The starting design is a 113-residue nanobody (VHH) that sets all three CDR loops against a TIGR01244 family protein from Tardibacter chloracetimidivorans. All structures and binding effects here are computed, with none measured experimentally.

Target sequence: MFKKLDEKTFVAGQIAPADLAEARTTGITLVINNRPDGEAPGQPGGSEIEAAARAAGMDYAAIPVSGGFSMEQVEAMRTALESADGPVLAFCRSGTRSTNLWSLARASMGDSPQSLSEKAAAQGYDLSPLMGALTQLSSKS

Starting nanobody: DVQLVESGGGLVQPGGSLRLSCAASESISRYLFMAWYRQGPGEQRELVAVISDDGGANYADSVKGRFTISRDNAKNMVYLLMSNLRPEDTAVYYCNRLLARPWGQGTQVTVSS

A model of the two together, with the target as the first chain:
């Protein structure tokens, strides 16, 4: 199940190659993998997901997140969101890391922390641990 | 992988001050946010302060104006200067990269008359 955060961005937990047909039908143009390879037994490899995404006519980017957030990850996410030709689907194990990274990227573009928190909460994601960080990024834009 | 060691806690009277230190085992300059958390008796761990790589800081409402977070990327250190301490500030204090695991041992702060 893909959860819509805003007009541009959907998030999900771990997807399988078979899910890419639904992603294409939804209008997704870019798949963003936020999950490091090898986190769990039976986890589809990122290269397998990439191959399926490209075969379905979507682009693919990997921005793995495992422990905290670096400037490089936030910038990569910002660039992916800005450059995509249509909606994006970002995924990790549960969608939480993808939602957190989306929020940091959007805040760096000037979105208000309150608006981001409301959009995430509507899909069951809690941004309260990030509000201070979102405020910092949003105030600099 | 990165290890974080908190220190500087202790017993202080209300109104007192303490400076907590957090020593990292490797460079912290690449981490966009470093943070202090605390966990009081019987409570869940809560975020107290966060500092960005360029020094911008944000604080929980309960500590605004009394606590100051800082980071020294050259020394791989993060600090929390606590002033005008209150009994409610009694907790084990933890340092980490924002939203990261695992937790270190923490440092105990006890504010009691």
């Amino acid at each position: 199940m893909f959860k819509k955060l805003d007009e541009k961005t959907f998030v999900a937990g771990q997807i399988a190659p078979a899910d890419l047909a639904e992603a294409r039908t939804t209008g997704i143009t870019l798949v963003i993998n936020n999950r490091p390879d090898g986190e769990a037994p039976g986890q589809p490899g990122g290269s397998e997901i990439e191959a399926a995404a490209r075969a379905a006519g979507m682009d693919y980017a990997a921005i793995p997140v495992s422990g905290g957030f670096s400037m490089e990850q936030v910038e990569a996410m910002r660039t992916a969101l800005e450059s995509a030709d249509g909606p994006v689907l970002a995924f990790c194990r549960s969608g939480t890391r993808s939602t957190n990274l989306w929020s940091l990227a959007r805040a760096s573009m000037g979105d208000s922390p309150q608006s981001l928190s409301e959009k995430a909460a509507a899909q069951g994601y809690d941004l309260s641990p990030l509000m201070g960080a979102l405020t910092q990024l949003s105030s600099k834009s | 992988d990165v290890q974080l060691v908190e220190s500087g806690g202790g017993l202080v009277q209300p109104g007192g001050s303490l400076r907590l230190s957090c020593a990292a085992s490797e460079s912290i300059s690449r981490y966009l946010f470093m943070a202090w958390y605390r966990q009081g008796p019987g409570e869940q761990r809560e975020l107290v302060a966060v500092i960005s790589d360029d020094g911008g800081a944000n604080y929980a409402d309960s500590v605004k104006g009394r606590f100051t977070i800082s980071r020294d990327n050259a020394k791989n250190m993060v600090y929390l200067l606590m002033s005008n301490l209150r009994p409610e500030d009694t907790a084990v204090y933890y340092c980490n990269r924002l939203l990261a695991r695992p937790w270190g041992q923490g440092t105990q702060v006890t504010v009691s008359s």

Numbering runs sequentially along each chain, without an antibody scheme. In CDR1, L32 makes a backbone-to-backbone hydrogen bond with target F69, while F33 rests on target A133 and L137. CDR2 follows the target helix from G132 to K140. CDR3 spans the target loop at G67 and the helical residues P129 and L130.

## Round 1: D54E

What does lengthening a CDR2 acid with D54E do? Predicted binding is essentially unchanged. D54 forms a salt bridge with target K140, whereas E54 only grazes that lysine. New hydrogen bonds from the binder's backbone to target M71 and Q136 may compensate. The starting design remains the current lead.

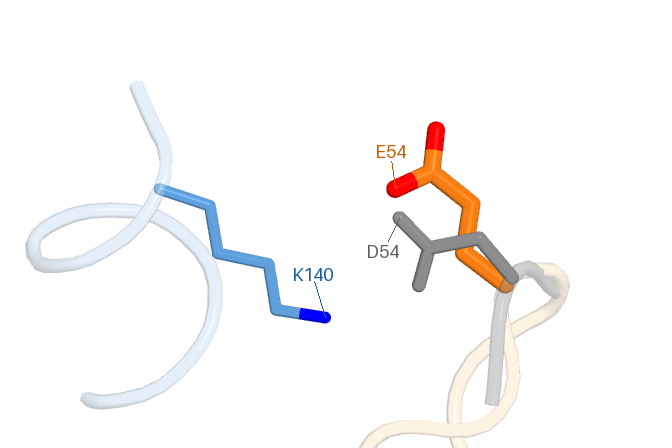
D54E is shown beside target K140, with the old side chain gray, the new one orange and the target blue. In every panel, a dashed line is a polar contact in that particular model; the discussion ignores those that don't recur across predictions.

## Round 2: D54W

How does an aromatic substitution, D54W, fare? Predicted binding is stronger. The salt bridge gives way to tryptophan lying against target Q136, L137 and K140, and binder S52 and G56 gain hydrogen bonds to Q136. Covering this stretch of helix with a broad ring may be worth more than the charge pair. D54W is carried forward.

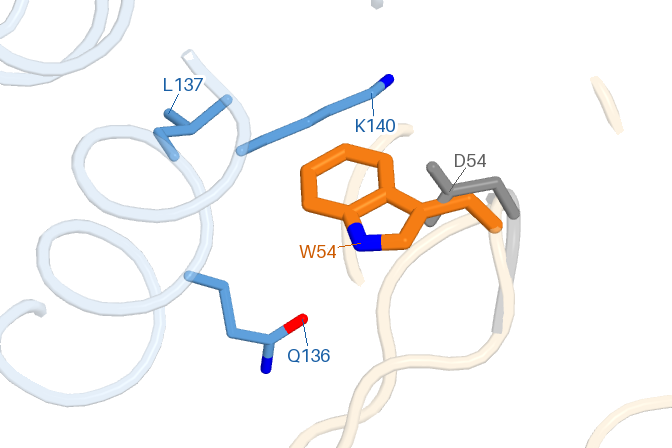
D54W is shown with target Q136, L137 and K140.

## Round 3: F33N

What happens when F33N puts a small amide in CDR1? Computed binding goes down sharply. F33 contacts target A133, Q136 and L137, but the variant cannot be placed reliably on the target. Asparagine is probably a poor match for this largely nonpolar patch, and F33 stays.

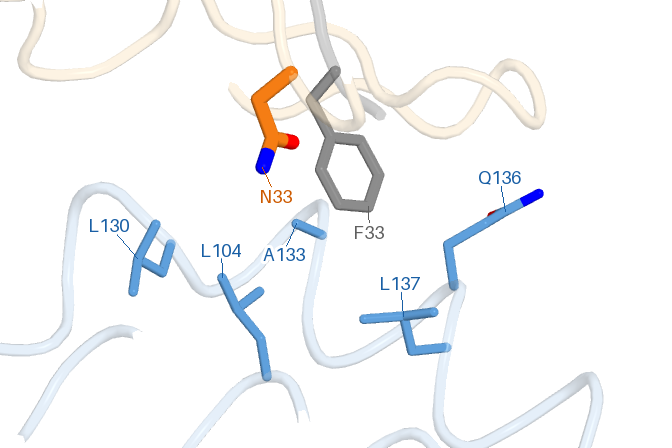
F33N appears among target L104, L130, A133, Q136 and L137.

## Round 4: N58T

Does N58T, in CDR2, make a difference? Predicted binding is improved. Like asparagine, threonine touches target G132 and Q136 and hydrogen-bonds to the latter. Nearby, a backbone hydrogen bond to Q136 shifts from binder G56 to V50. The branched side chain may seat the loop better, though such similar contacts leave the cause unclear. The current lead becomes D54W+N58T.

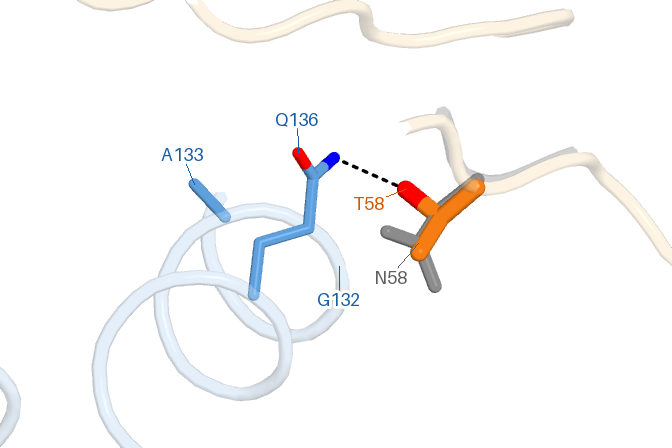
N58T is drawn with target G132, A133 and Q136.

## Round 5: G56R

What follows when G56R adds a long, charged side chain to CDR2? Predicted binding is much weaker. Glycine only brushes target Q136, while arginine rests against it and hydrogen-bonds to target S139. These added contacts do not explain the loss; the loop may depend on glycine's backbone freedom. G56 is kept.

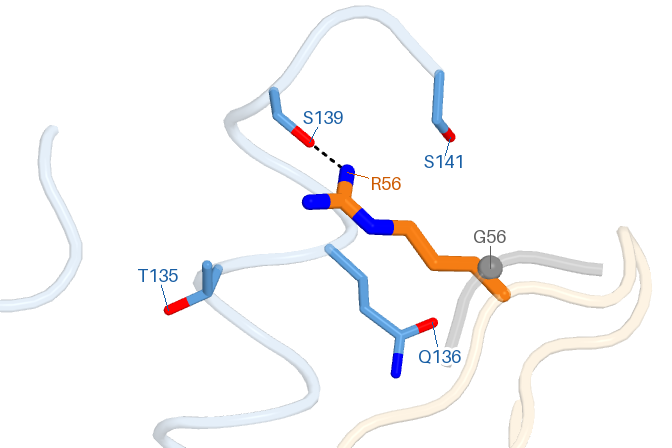
G56R is shown near target T135, Q136, S139 and S141.

## Round 6: F33Q

How does the longer amide of F33Q compare with the current lead? Predicted binding is greatly reduced. No dependable binding arrangement emerges to replace the ring's contacts with target A133, Q136 and L137. Extra reach apparently cannot make up for lost hydrophobic surface, so F33 remains.

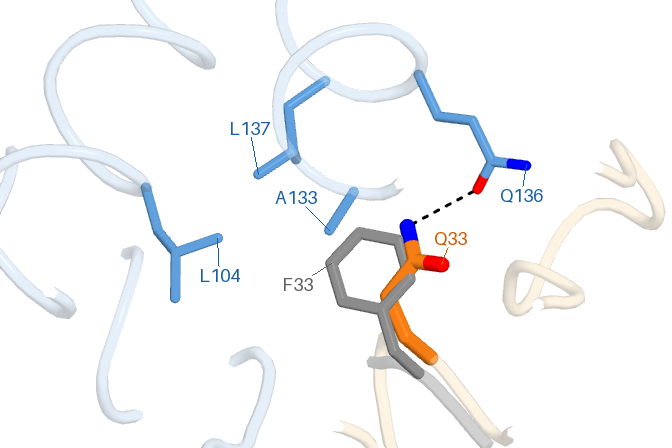
F33Q appears with target L104, A133, Q136 and L137.

## Round 7: L32Y

What is the effect of enlarging a CDR1 side chain with L32Y? Computed binding drops steeply. Leucine touches target S70 and M71 and pairs its backbone with that of F69. Tyrosine touches target M71 and V74 but loses the hydrogen bond, perhaps because its bulk shifts the backbone. L32 is retained.

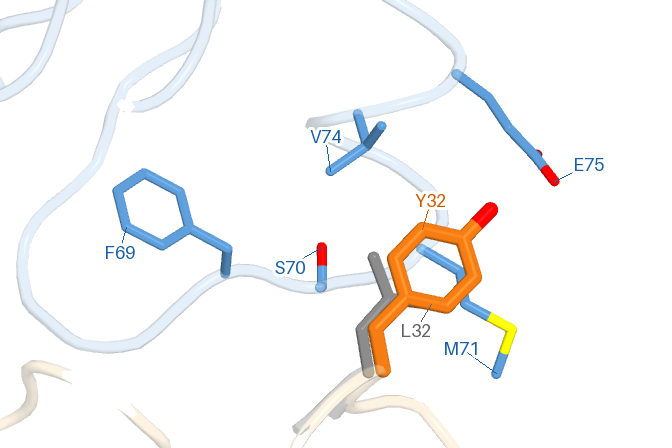
L32Y is drawn beside target F69, S70, M71, V74 and E75.

## Round 8: G56H

What does a ring in CDR2, through G56H, bring? Predicted binding becomes far weaker. Histidine meets target Q136 more fully than glycine does, but binder V50 loses its backbone hydrogen bond to that residue. This suggests a disturbed loop, and the substitution is dropped.

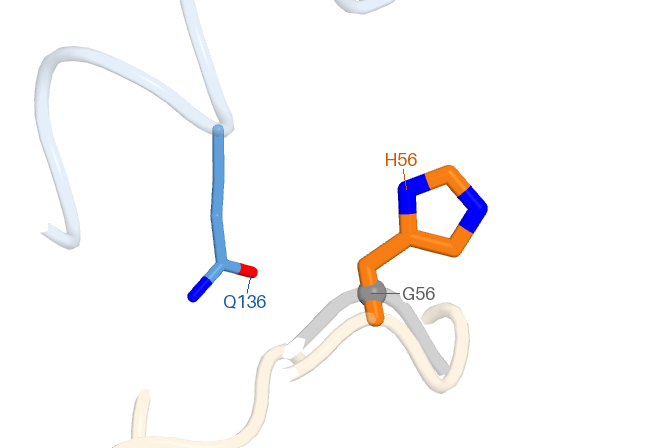
G56H is shown next to target Q136.

## Round 9: A100L

How does CDR3 respond to A100L? Computed binding goes down a long way. Alanine fits against target G67, whereas leucine finds no lasting partner. Although contacts appear elsewhere, binder L32 also loses touch with target S70. The larger side chain may not fit beside the target loop, and alanine stays.

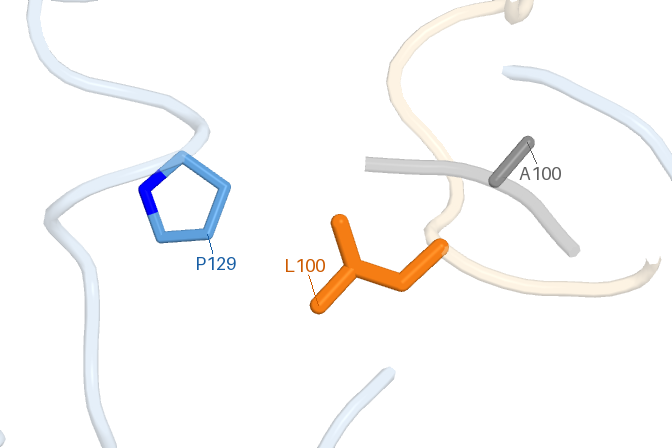
A100L is shown near target P129, with the old binder laid onto the new pose.

## Round 10: S29E

Does adding a negative charge to CDR1 with S29E matter? Predicted binding stays about the same. Neither serine nor glutamate keeps a contact with the target, so this position probably lies outside the interface. The current lead keeps S29.

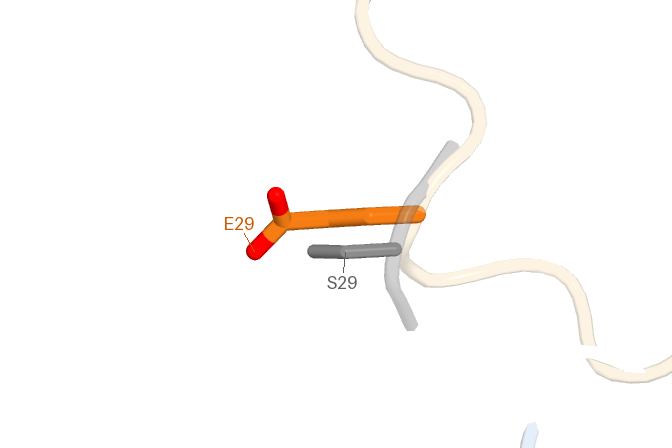
S29E is shown with no target residue close enough to draw.

## Round 11: G56V

What about a compact, branched side chain in CDR2, G56V? Predicted binding is sharply reduced. Valine turns glycine's glancing touch on target Q136 into packing and a backbone hydrogen bond, but binder V50 loses its own bond to Q136. Branching may restrict the loop's shape, and glycine is kept.

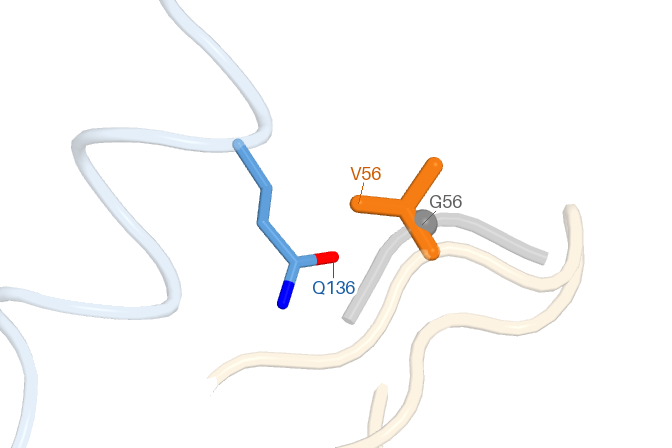
G56V is drawn beside target Q136.

## Round 12: F33Y

What does one added hydroxyl, F33Y, do in CDR1? It makes predicted binding much weaker. Tyrosine hydrogen-bonds to target Q136 and the A133 backbone, but retains phenylalanine's packing only at A133. Binder V50 and S52 lose their bonds to Q136, and W54 leaves target L137. Accommodating the hydroxyl seems to unsettle CDR2, so F33 stays.

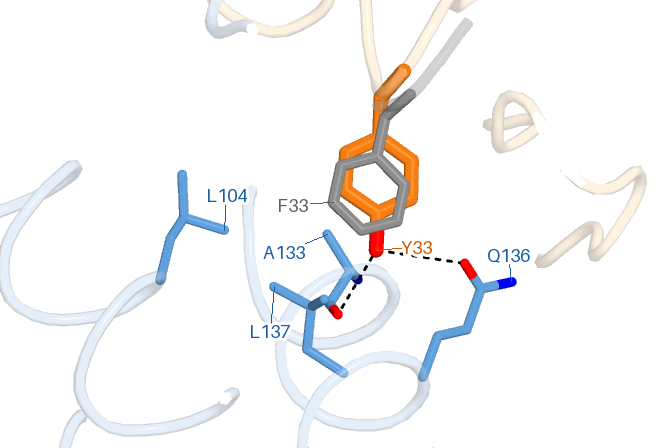
F33Y appears among target L104, A133, Q136 and L137.

## Round 13: L98F

How does an aromatic ring in CDR3, L98F, perform? Computed binding falls heavily. Leucine lies against target L130, and phenylalanine reaches both L130 and A133. The contacts do not account for the result, though the rigid ring may fit awkwardly. L98 remains.

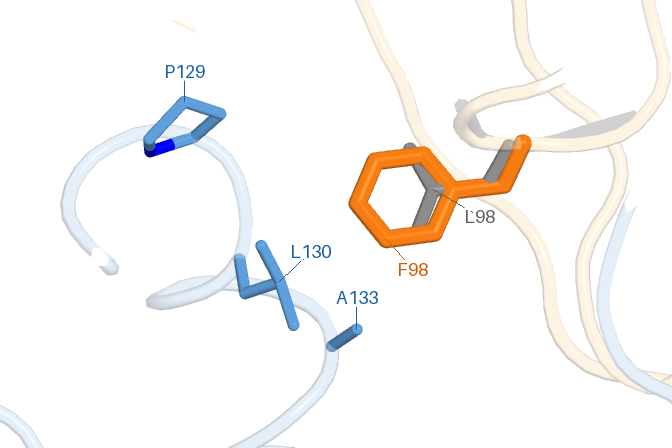
L98F is shown with target P129, L130 and A133.

## Round 14: L98R

What if L98R puts a charge there? Predicted binding is far weaker. Where leucine meets target L130, the arginine variant yields no trustworthy placement. Burying a charge against nonpolar surface is probably costly, and the current lead stands.

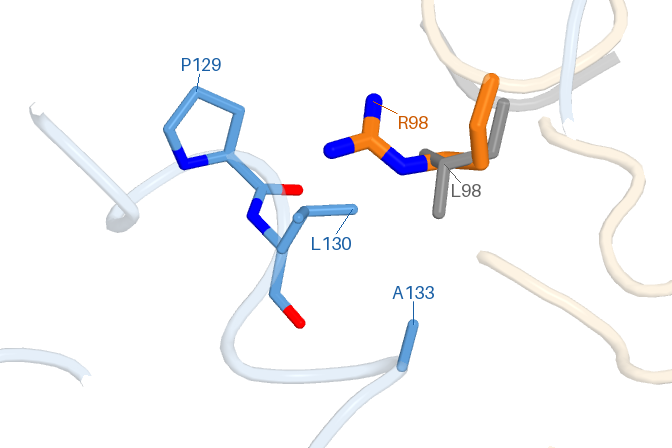
L98R is shown near target P129, L130 and A133, with the variant laid onto the earlier design's pose.

## Round 15: L98V

And what does shortening that side chain with L98V do? Predicted binding is greatly reduced. Valine only skims target G68, P129 and L130, giving up leucine's firmer contact with L130. It appears too short for the space, so leucine is kept.

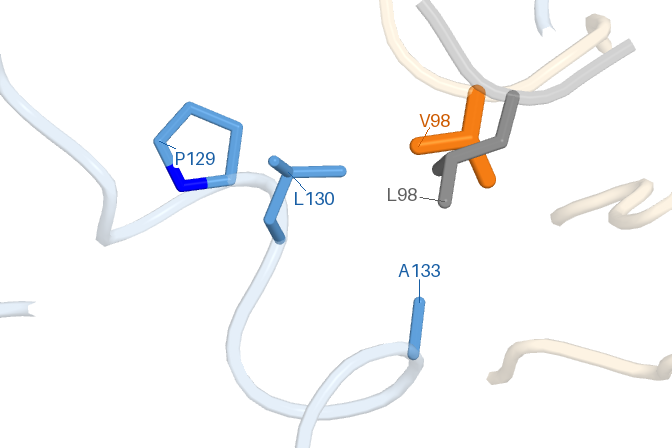
L98V is drawn with target P129, L130 and A133.

## Round 16: W54L

How does a smaller hydrophobic residue, W54L, fare in CDR2? Computed binding goes down sharply. Leucine makes a backbone hydrogen bond to target K140 but loses tryptophan's spread across Q136, L137 and K140. Binder F33 also parts from Q136. The ring's breadth seems to matter, and W54 stays.

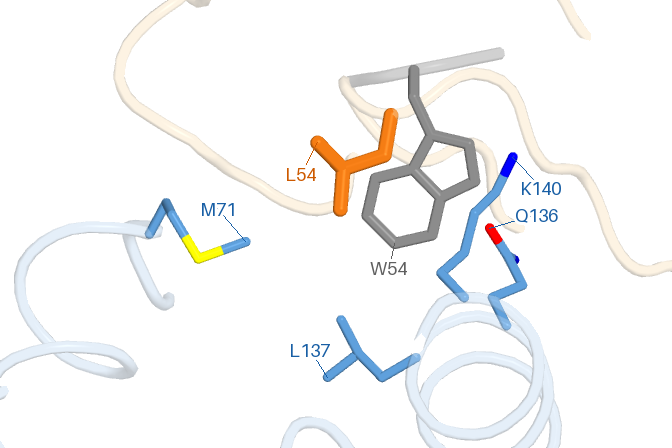
W54L appears beside target M71, Q136, L137 and K140.

## Round 17: F33L

What comes of F33L, which keeps this CDR1 position nonpolar? Predicted binding is much weaker. Leucine holds on to target A133 but misses Q136 and L137, and binder V50 and T58 lose their hydrogen bonds to Q136. Hydrophobicity without the ring's shape appears insufficient. F33 is retained.

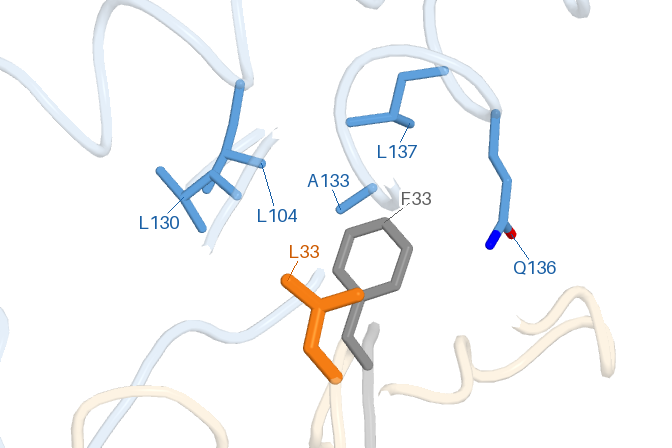
F33L is shown among target L104, L130, A133, Q136 and L137.

## Round 18: L99A

What happens when L99A trims a CDR3 side chain? Computed binding goes up. Leucine touches target P129 and L130, while alanine touches only P129. However, binder Y31 now meets target G68, and framework Y37 rests on P129 and hydrogen-bonds to its backbone. Removing bulk may let these neighbours settle closer. L99A joins the current lead.

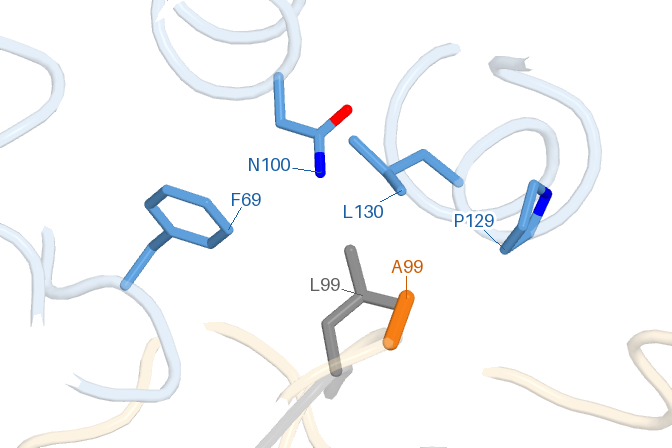
L99A is drawn with target F69, N100, P129 and L130.

The best design overall is D54W+N58T+L99A, with predicted binding far stronger than at the start and an interface modelled with confidence.

Final nanobody: DVQLVESGGGLVQPGGSLRLSCAASESISRYLFMAWYRQGPGEQRELVAVISDWGGATYADSVKGRFTISRDNAKNMVYLLMSNLRPEDTAVYYCNRLAARPWGQGTQVTVSS

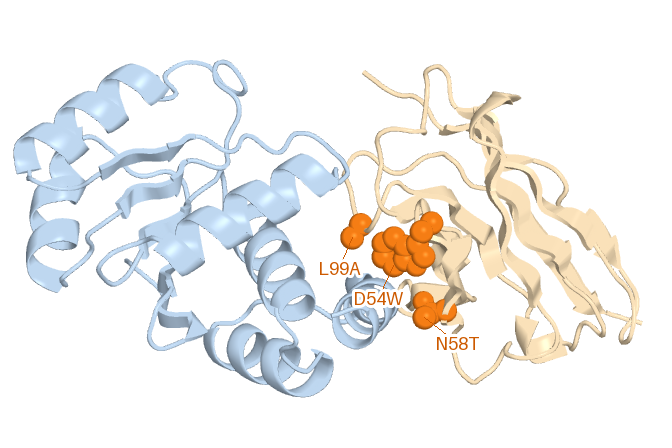
The whole final complex shows the target in pale blue, the binder in pale orange and the side chains changed from the start as orange spheres.

Against the target helix, the predictions favor broad, largely nonpolar rings: binder F33 on target A133, Q136 and L137, and W54 across Q136, L137 and K140. Around them, binder S52, T58 and the V50 backbone supply hydrogen bonds to Q136, while glycine is preferred at position 56. At the target loop, they favor keeping binder L32 paired with the F69 backbone and a small A100 beside G67, where binder R97, never varied, also hydrogen-bonds. Near target P129 and L130, they favor leucine at binder position 98 and alanine at 99, which seems to make room for Y37.

The predictions argue against polar or smaller replacements at 33, added bulk at 32, 56 or 100, and changes of size or charge at 98. Extra contacts alone are a poor guide, since several substitutions add them while predicted binding falls.